The starting design is an antibody Fv that sits across the strands of its target, a translation elongation factor IF5A C-terminal domain-containing protein from Seriola.

Target sequence: LCSDGIKRNNENELSSFHVIGICDGFLVLMDGKGETREDLKLPDGDLGKDIEKKLASGEEFLVTVIKAIDEEHITLIKSTSFQ

Starting design: VH: DVQLQESGPSLVKPSQTLSLTCSVTGDSSSFLIWSWIRKFPGNRLEYMGYVYLRGGTAYNPSLKSRISITRDTSKNQYYLDLNSVTTEDTATYYCANEFGEYWGQGTLVTVSA VL: DIVLTQSPATLSVTPGNSVSLSCRASQSVGVMVHWYQQKSHESPRLLIKAASMLNSGIPSRFSGSGSGTDFTLSINSVETEDFGMYFCQQDFSDISTFGGGTKLEIK

Predicted complex (target, then binder):
């Protein structure tokens, strides 16, 4: 049996990722090490529309991902443009 | 494990620029945003702004003409400059990662003639 | 600005009893409220993130709940080490804000 069960109280996470694209309805997310993931869907509704708008405009931005048990959700966007 | 440490002068005269450094050690490569927060006498906390690892910033509107947050990723250091200080800027200054899991020890900066 | 109002300002409790601390936001912040403990001469210590997620290393007697505008930090069976200041922070807007704090003191 895997050790994942022993550490389940540490599976909840709050993380940020740079959004660099959308591929087949999935976000292309990059972490601080430059590693990418493509396993999260573009959110429905206004959040997804805002992500598409920011990507289309070329704006640099981050999304916050909440991981709770084996589910991950995008919760908010942070603009990282220079001021 | 990640550690943050603020450094800089403890006393600054009015009208001068307050300059602080946040030095980050340990495995911090997954963090994208580094924040500056200050605590005034009387236990009021104020979020000052942040810098994104790739250089973008966001600043508290109350400070926007006076604040600059920059970074040197090769040194893993993040800098706060606050211009034209007054005695109202006397506070303990902290750096922290985006979600506040790690904070520096804080540095008290007194602005006095 | 999103204003966070913490109540009560001071809460006196006998060790062993349980308490709840309130944080109310002036507009919806979803679940993006974090809770901190700060003792004298120390940096803030993150207890709860995103309303209800217990931070690593924090005793399970701490818990959080709420969404939208009303948030609660609960401490089950307060211990003597728990006395100090408690702050909520909203992280919904690009520039976050903190509540005014609740002082937890021995009764």
């Amino acid at each position: 049996l895997c050790s994942d069960g022993i550490k389940r109280n540490n599976e909840n996470e709050l993380s940020s990722f740079h959004v660099i694209g959308i591929c087949d309805g999935f976000l292309v997310l990059m972490d601080g090490k430059g590693e990418t993931r493509e396993d999260l869907k573009l959110p429905d509704g206004d959040l997804g529309k805002d992500i598409e708008k920011k990507l289309a405009s070329g704006e640099e931005f981050l999304v916050t991902v909440i991981k709770a048990i084996d589910e991950e959700h995008i919760t908010l966007i942070k603009s990282t443009s220079f001021q | 494990d990640v550690q943050l440490q603020e450094s800089g002068p403890s006393l600054v005269k009015p009208s001068q620029t307050l300059s602080l450094t946040c030095s980050v050690t340990g495995d911090s490569s997954s963090f994208l945003i580094w924040s500056w927060i200050r605590k005034f006498p009387g236990n009021r906390l104020e979020y000052m702004g942040y810098v994104y690892l790739r250089g973008g910033t966001a600043y508290n509107p109350s400070l926007k003409s006076r604040i600059s947050i920059t970074r040197d990723t090769s040194k893993n250091q993040y800098y706060l400059d606050l211009n034209s200080v007054t005695t109202e800027d006397t506070a303990t200054y902290y750096c922290a990662n985006e979600f506040g899991e790690y904070w520096g020890q804080g540095t008290l900066v007194t602005v006095s003639a | 600005d999103i204003v966070l109002t913490q109540s009560p300002a001071t809460l006196s409790v006998t060790p062993g009893n349980s308490v709840s601390l309130s944080c109310r936001a002036s507009q919806s912040v979803g679940v993006m409220v974090h809770w901190y403990q700060q003792k004298s001469h120390e940096s803030p210590r993150l207890l709860i993130k995103a309303a209800s997620m217990l931070n690593s290393g924090i005793p399970s007697r701490f818990s959080g709940s709420g969404s939208g505008t009303d948030f609660t930090l609960s401490i089950n069976s307060v211990e003597t080490e728990d006395f100090g200041m408690y702050f909520c922070q909203q992280d919904f807007s690009d520039i976050s804000t903190f509540g005014g704090g609740t002082k937890l003191e021995i009764k």

The prefixes H: and L: mark the binder's heavy and light chains, each numbered sequentially; unprefixed residues belong to the target. All structures and effects on binding here are a prediction model's presumably sensible estimates, not measurements.

H:L32, H:I33 and H:Y52 gather around L62, while H:F99, L:M32 and L:K49 cover L14. Both H:E98 and L:D91 form salt bridges with K78. In CDR-H2, H:R54 lies against H18 and pairs with E60, and in CDR-H1, H:S29 makes a backbone hydrogen bond with K33.

The first mutant changes R to F at position H:54, and predicted affinity is about the same. The E60 salt bridge and H18 packing disappear, and the ring only grazes G32, E60 and F82, so the charge pair seems dispensable. The starting design remains the parent, the running best that only an improvement replaces.

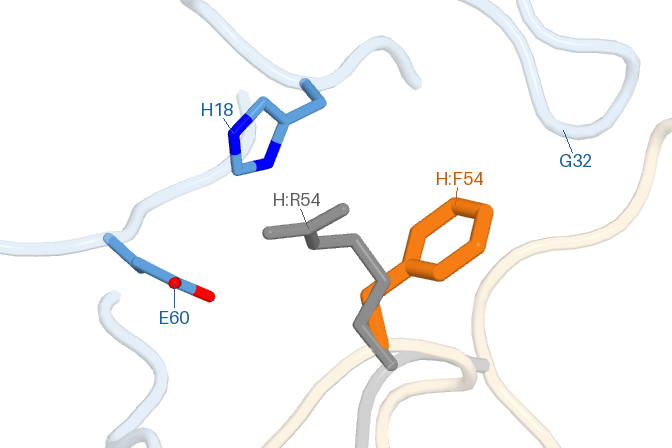
R to F at position H:54 beside H18, G32 and E60, with the old side chain gray, the new one orange and target residues blue. The close-ups each come from a single predicted structure, whose polar contacts are dashed; a bond that most other predictions lack is treated as absent in the text.

Changing S to D at position H:30 leaves predicted binding level. The aspartate forms a salt bridge with K33, but H:S29 loses its backbone bond to that lysine, and the two effects may cancel.

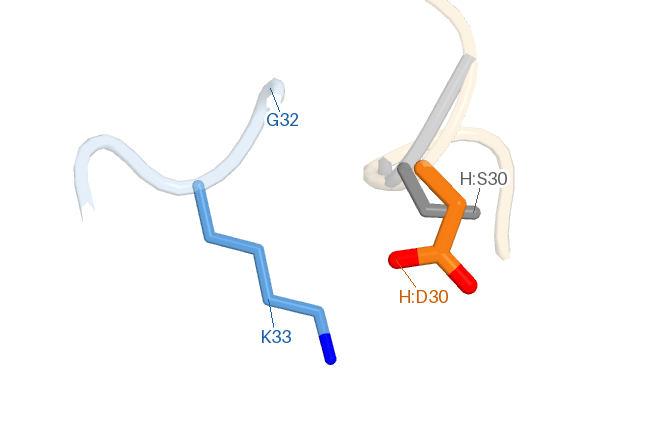
S to D at position H:30, with G32 and K33.

S to N at position H:29 with M to H at position L:53 has a neutral predicted effect. Asparagine keeps the serine's contacts with K33. Histidine gives up the methionine's packing on N12 and E13, and H:Y52 loses its hydrogen bond to H18, with no evident net cost.

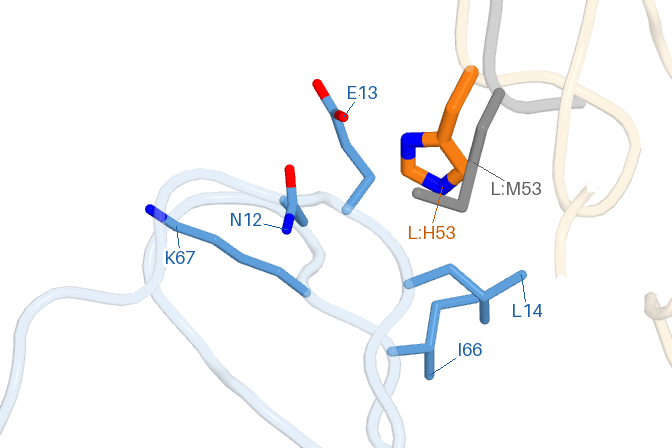
M to H at position L:53, near N12, E13, I66 and K67.

The next mutant combines S to G at position H:30, L to V at H:32, Y to W at H:50 and Y to D at H:52. Predicted affinity is higher, and it becomes the parent. Tryptophan trades a hydrogen bond to the S79 backbone for packing on L62, K78 and T80. Valine keeps S16 and L62 while exchanging F17 and G32 for H18 and D31, aspartate rests on H18 and L62, and H:T57 gains bonding to the S81 backbone. A broad ring with smaller neighbors may fit better around L62, though no single change can be credited.

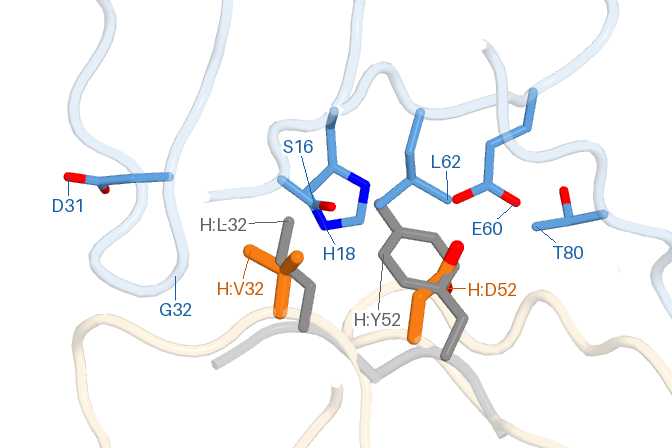
L to V at position H:32 and Y to D at H:52, around S16, H18, D31 and L62.

With V to I at position H:32, predicted affinity holds steady. Isoleucine keeps H18 and D31 but moves from S16 and L62 to G32, and H:S29 lets go of K33. The site appears to tolerate either branched residue, and valine stays.

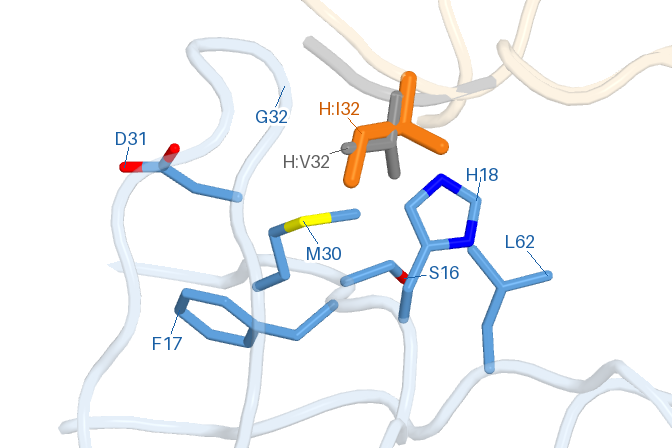
V to I at position H:32, among S16, H18, D31, G32 and L62.

R to F at position H:54 together with F to H at position L:92 gives stronger predicted binding, and both are carried forward. The H:54 ring packs against H18, M30 and E60, replacing the arginine's salt bridge and hydrogen bonds, while L:92 only brushes L76 before and after. The same H:54 change is neutral in the starting design, so the remodeled CDR-H2 may seat the ring better, although the light-chain change could also contribute.

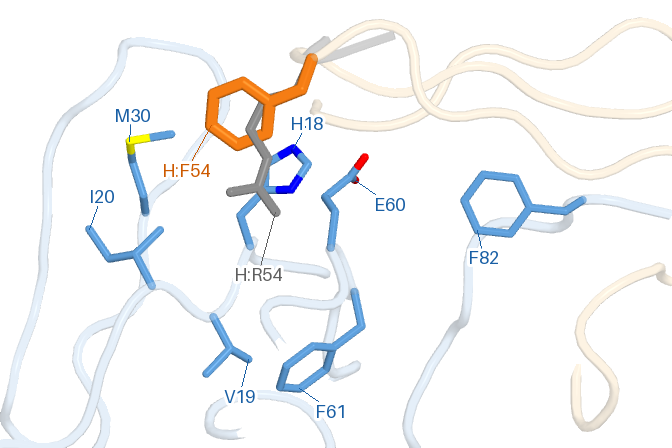
R to F at position H:54, with H18, M30, E60 and F61.

Another mutant carries V to I at position H:32, G to R at H:56, E to W at H:98 and D to G at L:94. It is far inferior by the score, and it cannot be placed reliably on the target, so its contacts are unknown. In the parent, H:E98 bonds to S16 and pairs with K78, and L:D94 bonds to the S79 backbone. Replacing that glutamate with a bulky, uncharged ring is a plausible but unproven cause.

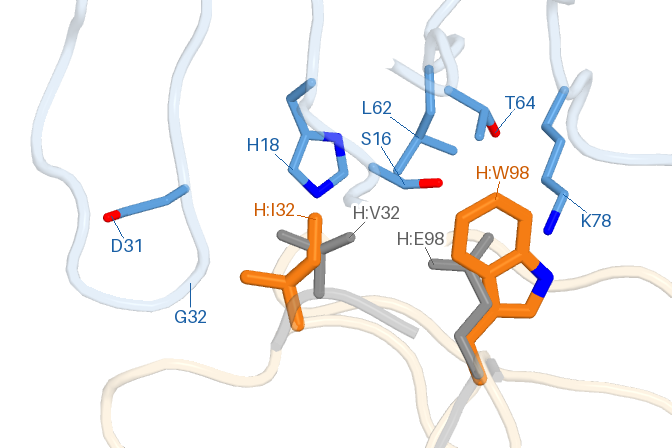
V to I at position H:32 and E to W at H:98, laid onto the parent's pose near S16, L62 and K78.

Combining G to I at position H:30, T to R at H:57, Y to D at H:59 and H to R at L:92 makes little difference to predicted affinity. H:I30 adds packing on K33 and H:R57 on F82, while the other two remain peripheral. The bonds from H:30 to G32 and H:57 to S81 persist, probably because they run between backbones.

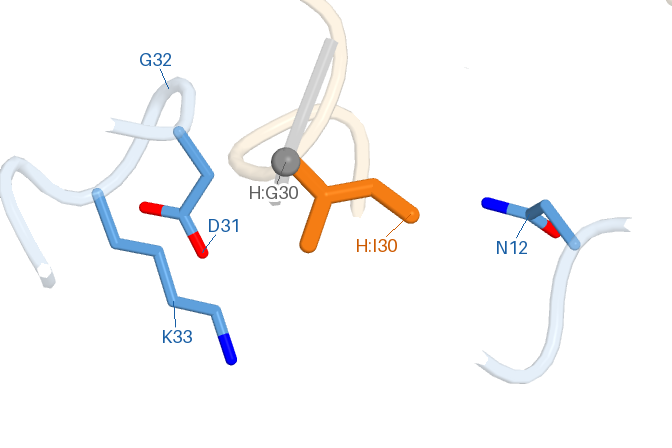
G to I at position H:30, beside D31, G32 and K33.

V to L at position H:32 and W to Y at H:50 restore two starting residues, and predicted binding is much weaker. Tyrosine recovers the bond to the S79 backbone, but neither position now touches L62, and H:32, H:D52 and H:L53 all lose their packing on H18. This suggests that covering L62 and H18 matters, without separating the two changes.

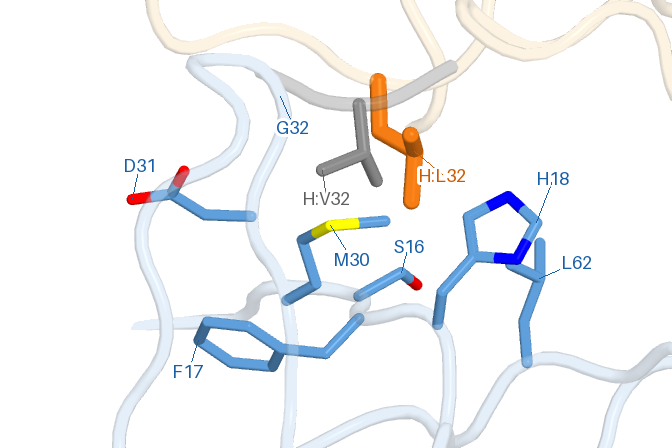
V to L at position H:32, among S16, F17, H18, G32 and L62.

For F to I at position H:54, the predicted effect is negative. Isoleucine keeps H18 and E60 but touches F82 instead of M30, and H:V32 slips off H18. A side chain that branches close to the backbone may fit this surface less well.

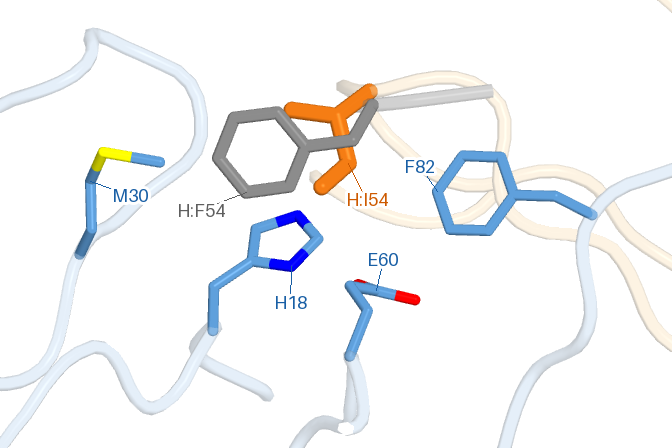
F to I at position H:54, with H18, M30, E60 and F82.

L to S at position H:53 is superior by the score and gives the new parent. Leucine touches H18, M30 and G32, whereas serine touches only H18, and neighboring H:F54 now reaches I20. The smaller residue may give the loop room to settle.

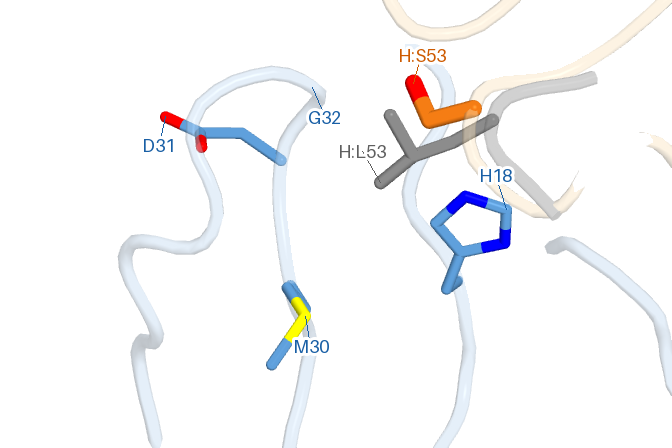
L to S at position H:53, near H18, M30 and G32.

When S to V at position H:28 is paired with F to Y at H:54, predicted affinity is much lower. H:28 loses its backbone bond to K33, and the tyrosine keeps H18, M30 and E60 but exchanges I20 for F82. The salt bridge from L:K49 to E13 also goes. Either a disturbed CDR-H1 or a hydroxyl near a nonpolar patch could be responsible.

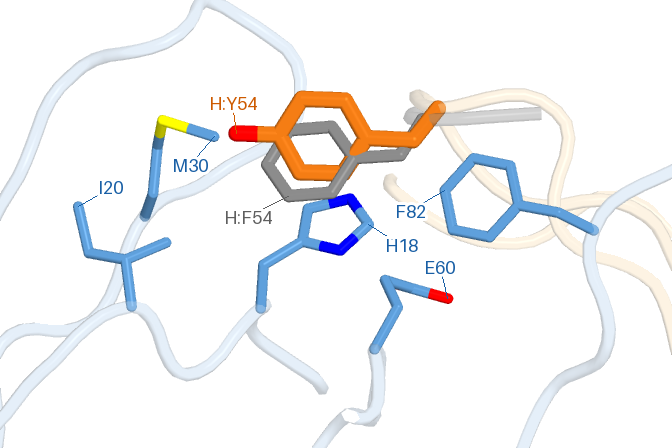
F to Y at position H:54, with H18, I20, M30, E60 and F82.

G to Q at position H:30 with F to V at H:99 has a strongly negative predicted effect. Glutamine preserves the backbone bond to G32, but valine reaches only L14, where the ring also covers S15 and T64. Since H:30 accepts other side chains in earlier mutants, the missing ring is the likelier cause.

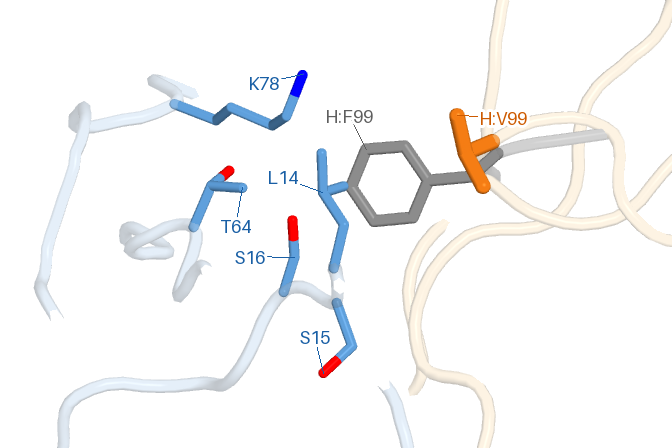
F to V at position H:99, beside L14, S15 and T64.

The mutant with S to I at position H:28, G to L at H:56, T to L at H:57 and D to P at L:94 has weaker predicted binding. H:L56 gains packing on H18, E60, F61 and L62, but the hydrogen bonds from H:28 to K33, H:G30 to G32 and L:94 to S79 vanish, and H:57 bonds to T80 instead of S81. The added nonpolar contact apparently fails to repay these disruptions.

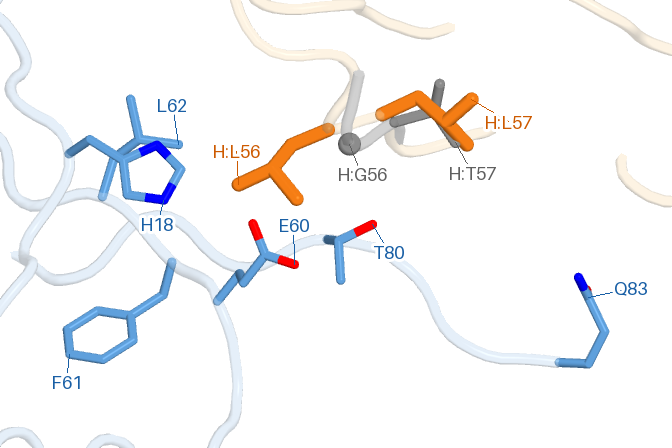
G to L at position H:56 and T to L at H:57, near H18, E60, L62 and T80.

S to L at position H:28, D to G at H:52, Y to S at H:59 and V to E at L:31 together give much lower predicted affinity. Glycine abandons the aspartate's packing on H18 and L62, H:S53 comes off H18, and H:28 again loses K33. H:S59 gains a backbone bond to S81, and L:31 stays marginal. The gap at H:52 and the loosened CDR-H1 are both reasonable suspects.

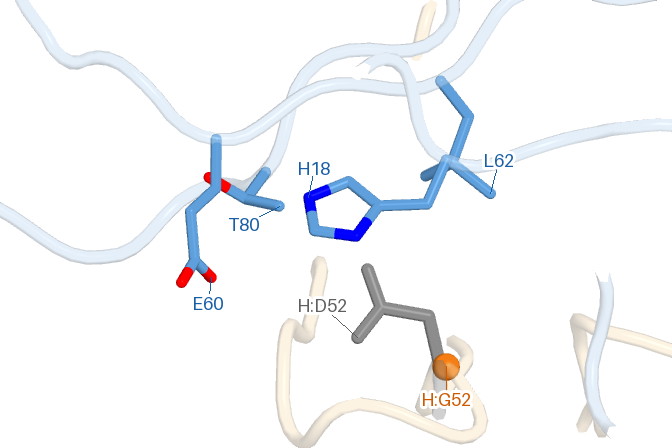
D to G at position H:52, with H18, E60, L62 and T80.

Making D to Y at position H:52 and S to F at H:53 leaves the design far inferior by the score. Tyrosine keeps H18 and L62 and even hydrogen-bonds to H18, but H:F53 merely skims G32. H:F54 loses H18, and the CDR-H1 backbone bonds to G32 and K33 break. Adjacent large rings probably crowd the loops out of position.

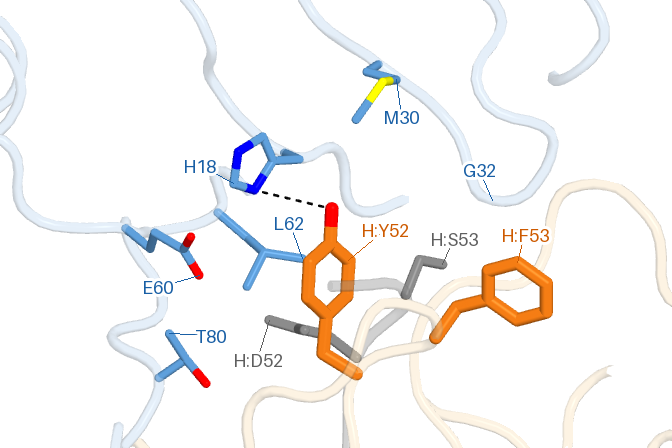
D to Y at position H:52 and S to F at H:53, around H18, G32 and L62.

After F to Y at position H:31 and D to T at L:94, predicted binding is essentially unchanged. Either ring at H:31 hardly meets N12 and G32. Threonine gives up the bond to the S79 backbone, which suggests that this bond is not essential.

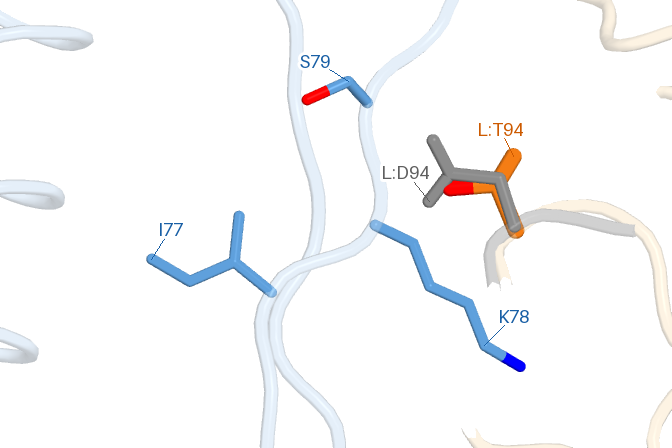
D to T at position L:94, beside I77, K78 and S79.

F to R at position H:31, F to L at H:54, D to S at L:94 and S to A at L:96 together have a positive predicted effect, and all are kept. Leucine holds H18, M30 and E60 without I20, serine retains the bond to the S79 backbone, and H:E98 gains packing on K78. H:R31 scarcely touches the target and L:A96 makes no stable contact. These modest shifts do not clearly explain the gain.

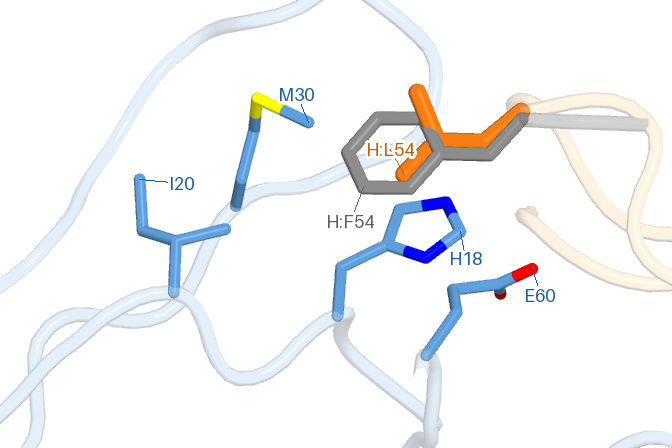
F to L at position H:54, with H18, I20, M30 and E60.

This mutant is the best design overall, with a confidently modeled interface and far stronger predicted binding than the start. It carries H:G30, H:R31, H:V32, H:W50, H:D52, H:S53, H:L54, L:H92, L:S94 and L:A96.

Final design: VH: DVQLQESGPSLVKPSQTLSLTCSVTGDSSGRVIWSWIRKFPGNRLEYMGWVDSLGGTAYNPSLKSRISITRDTSKNQYYLDLNSVTTEDTATYYCANEFGEYWGQGTLVTVSA VL: DIVLTQSPATLSVTPGNSVSLSCRASQSVGVMVHWYQQKSHESPRLLIKAASMLNSGIPSRFSGSGSGTDFTLSINSVETEDFGMYFCQQDHSSIATFGGGTKLEIK

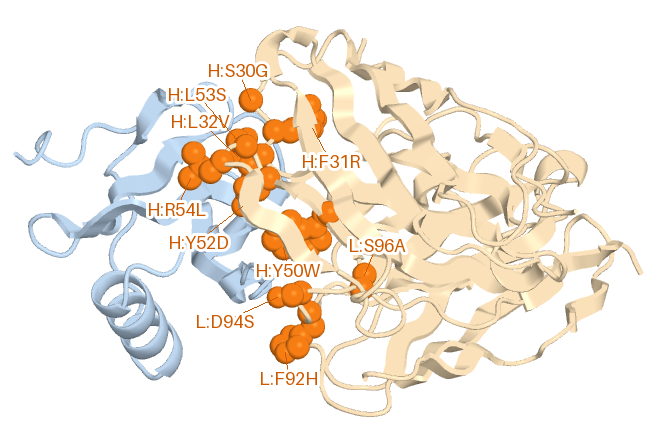
The whole final complex, with the target pale blue, the binder pale orange and side chains that differ from the start as orange spheres.

For this target, the predictions favor a binder that covers the strand surface around L62 and H18 without crowding it. That means tryptophan at H:50 paired with a compact branched residue at H:32, and short polar side chains at H:52 and H:53. At H:54, the leading designs place leucine or phenylalanine against H18, M30 and E60; isoleucine fares worse, as does the mutant containing tyrosine. Around L14 they keep the H:F99 ring, supported by L:M32 and L:K49, and at K78 they keep the acidic H:E98 and L:D91, although those three light-chain positions are untested. Backbone hydrogen bonds to G32, K33, S79 and S81 line the edges.

The predictions argue against large rings at both H:52 and H:53, glycine at H:52, tryptophan at H:98, a small residue at H:99, and nonpolar replacements for H:S28, with the caution that each appears only alongside other changes. Extra side-chain contacts at the rim, with K33 or F82, bring no clear predicted benefit.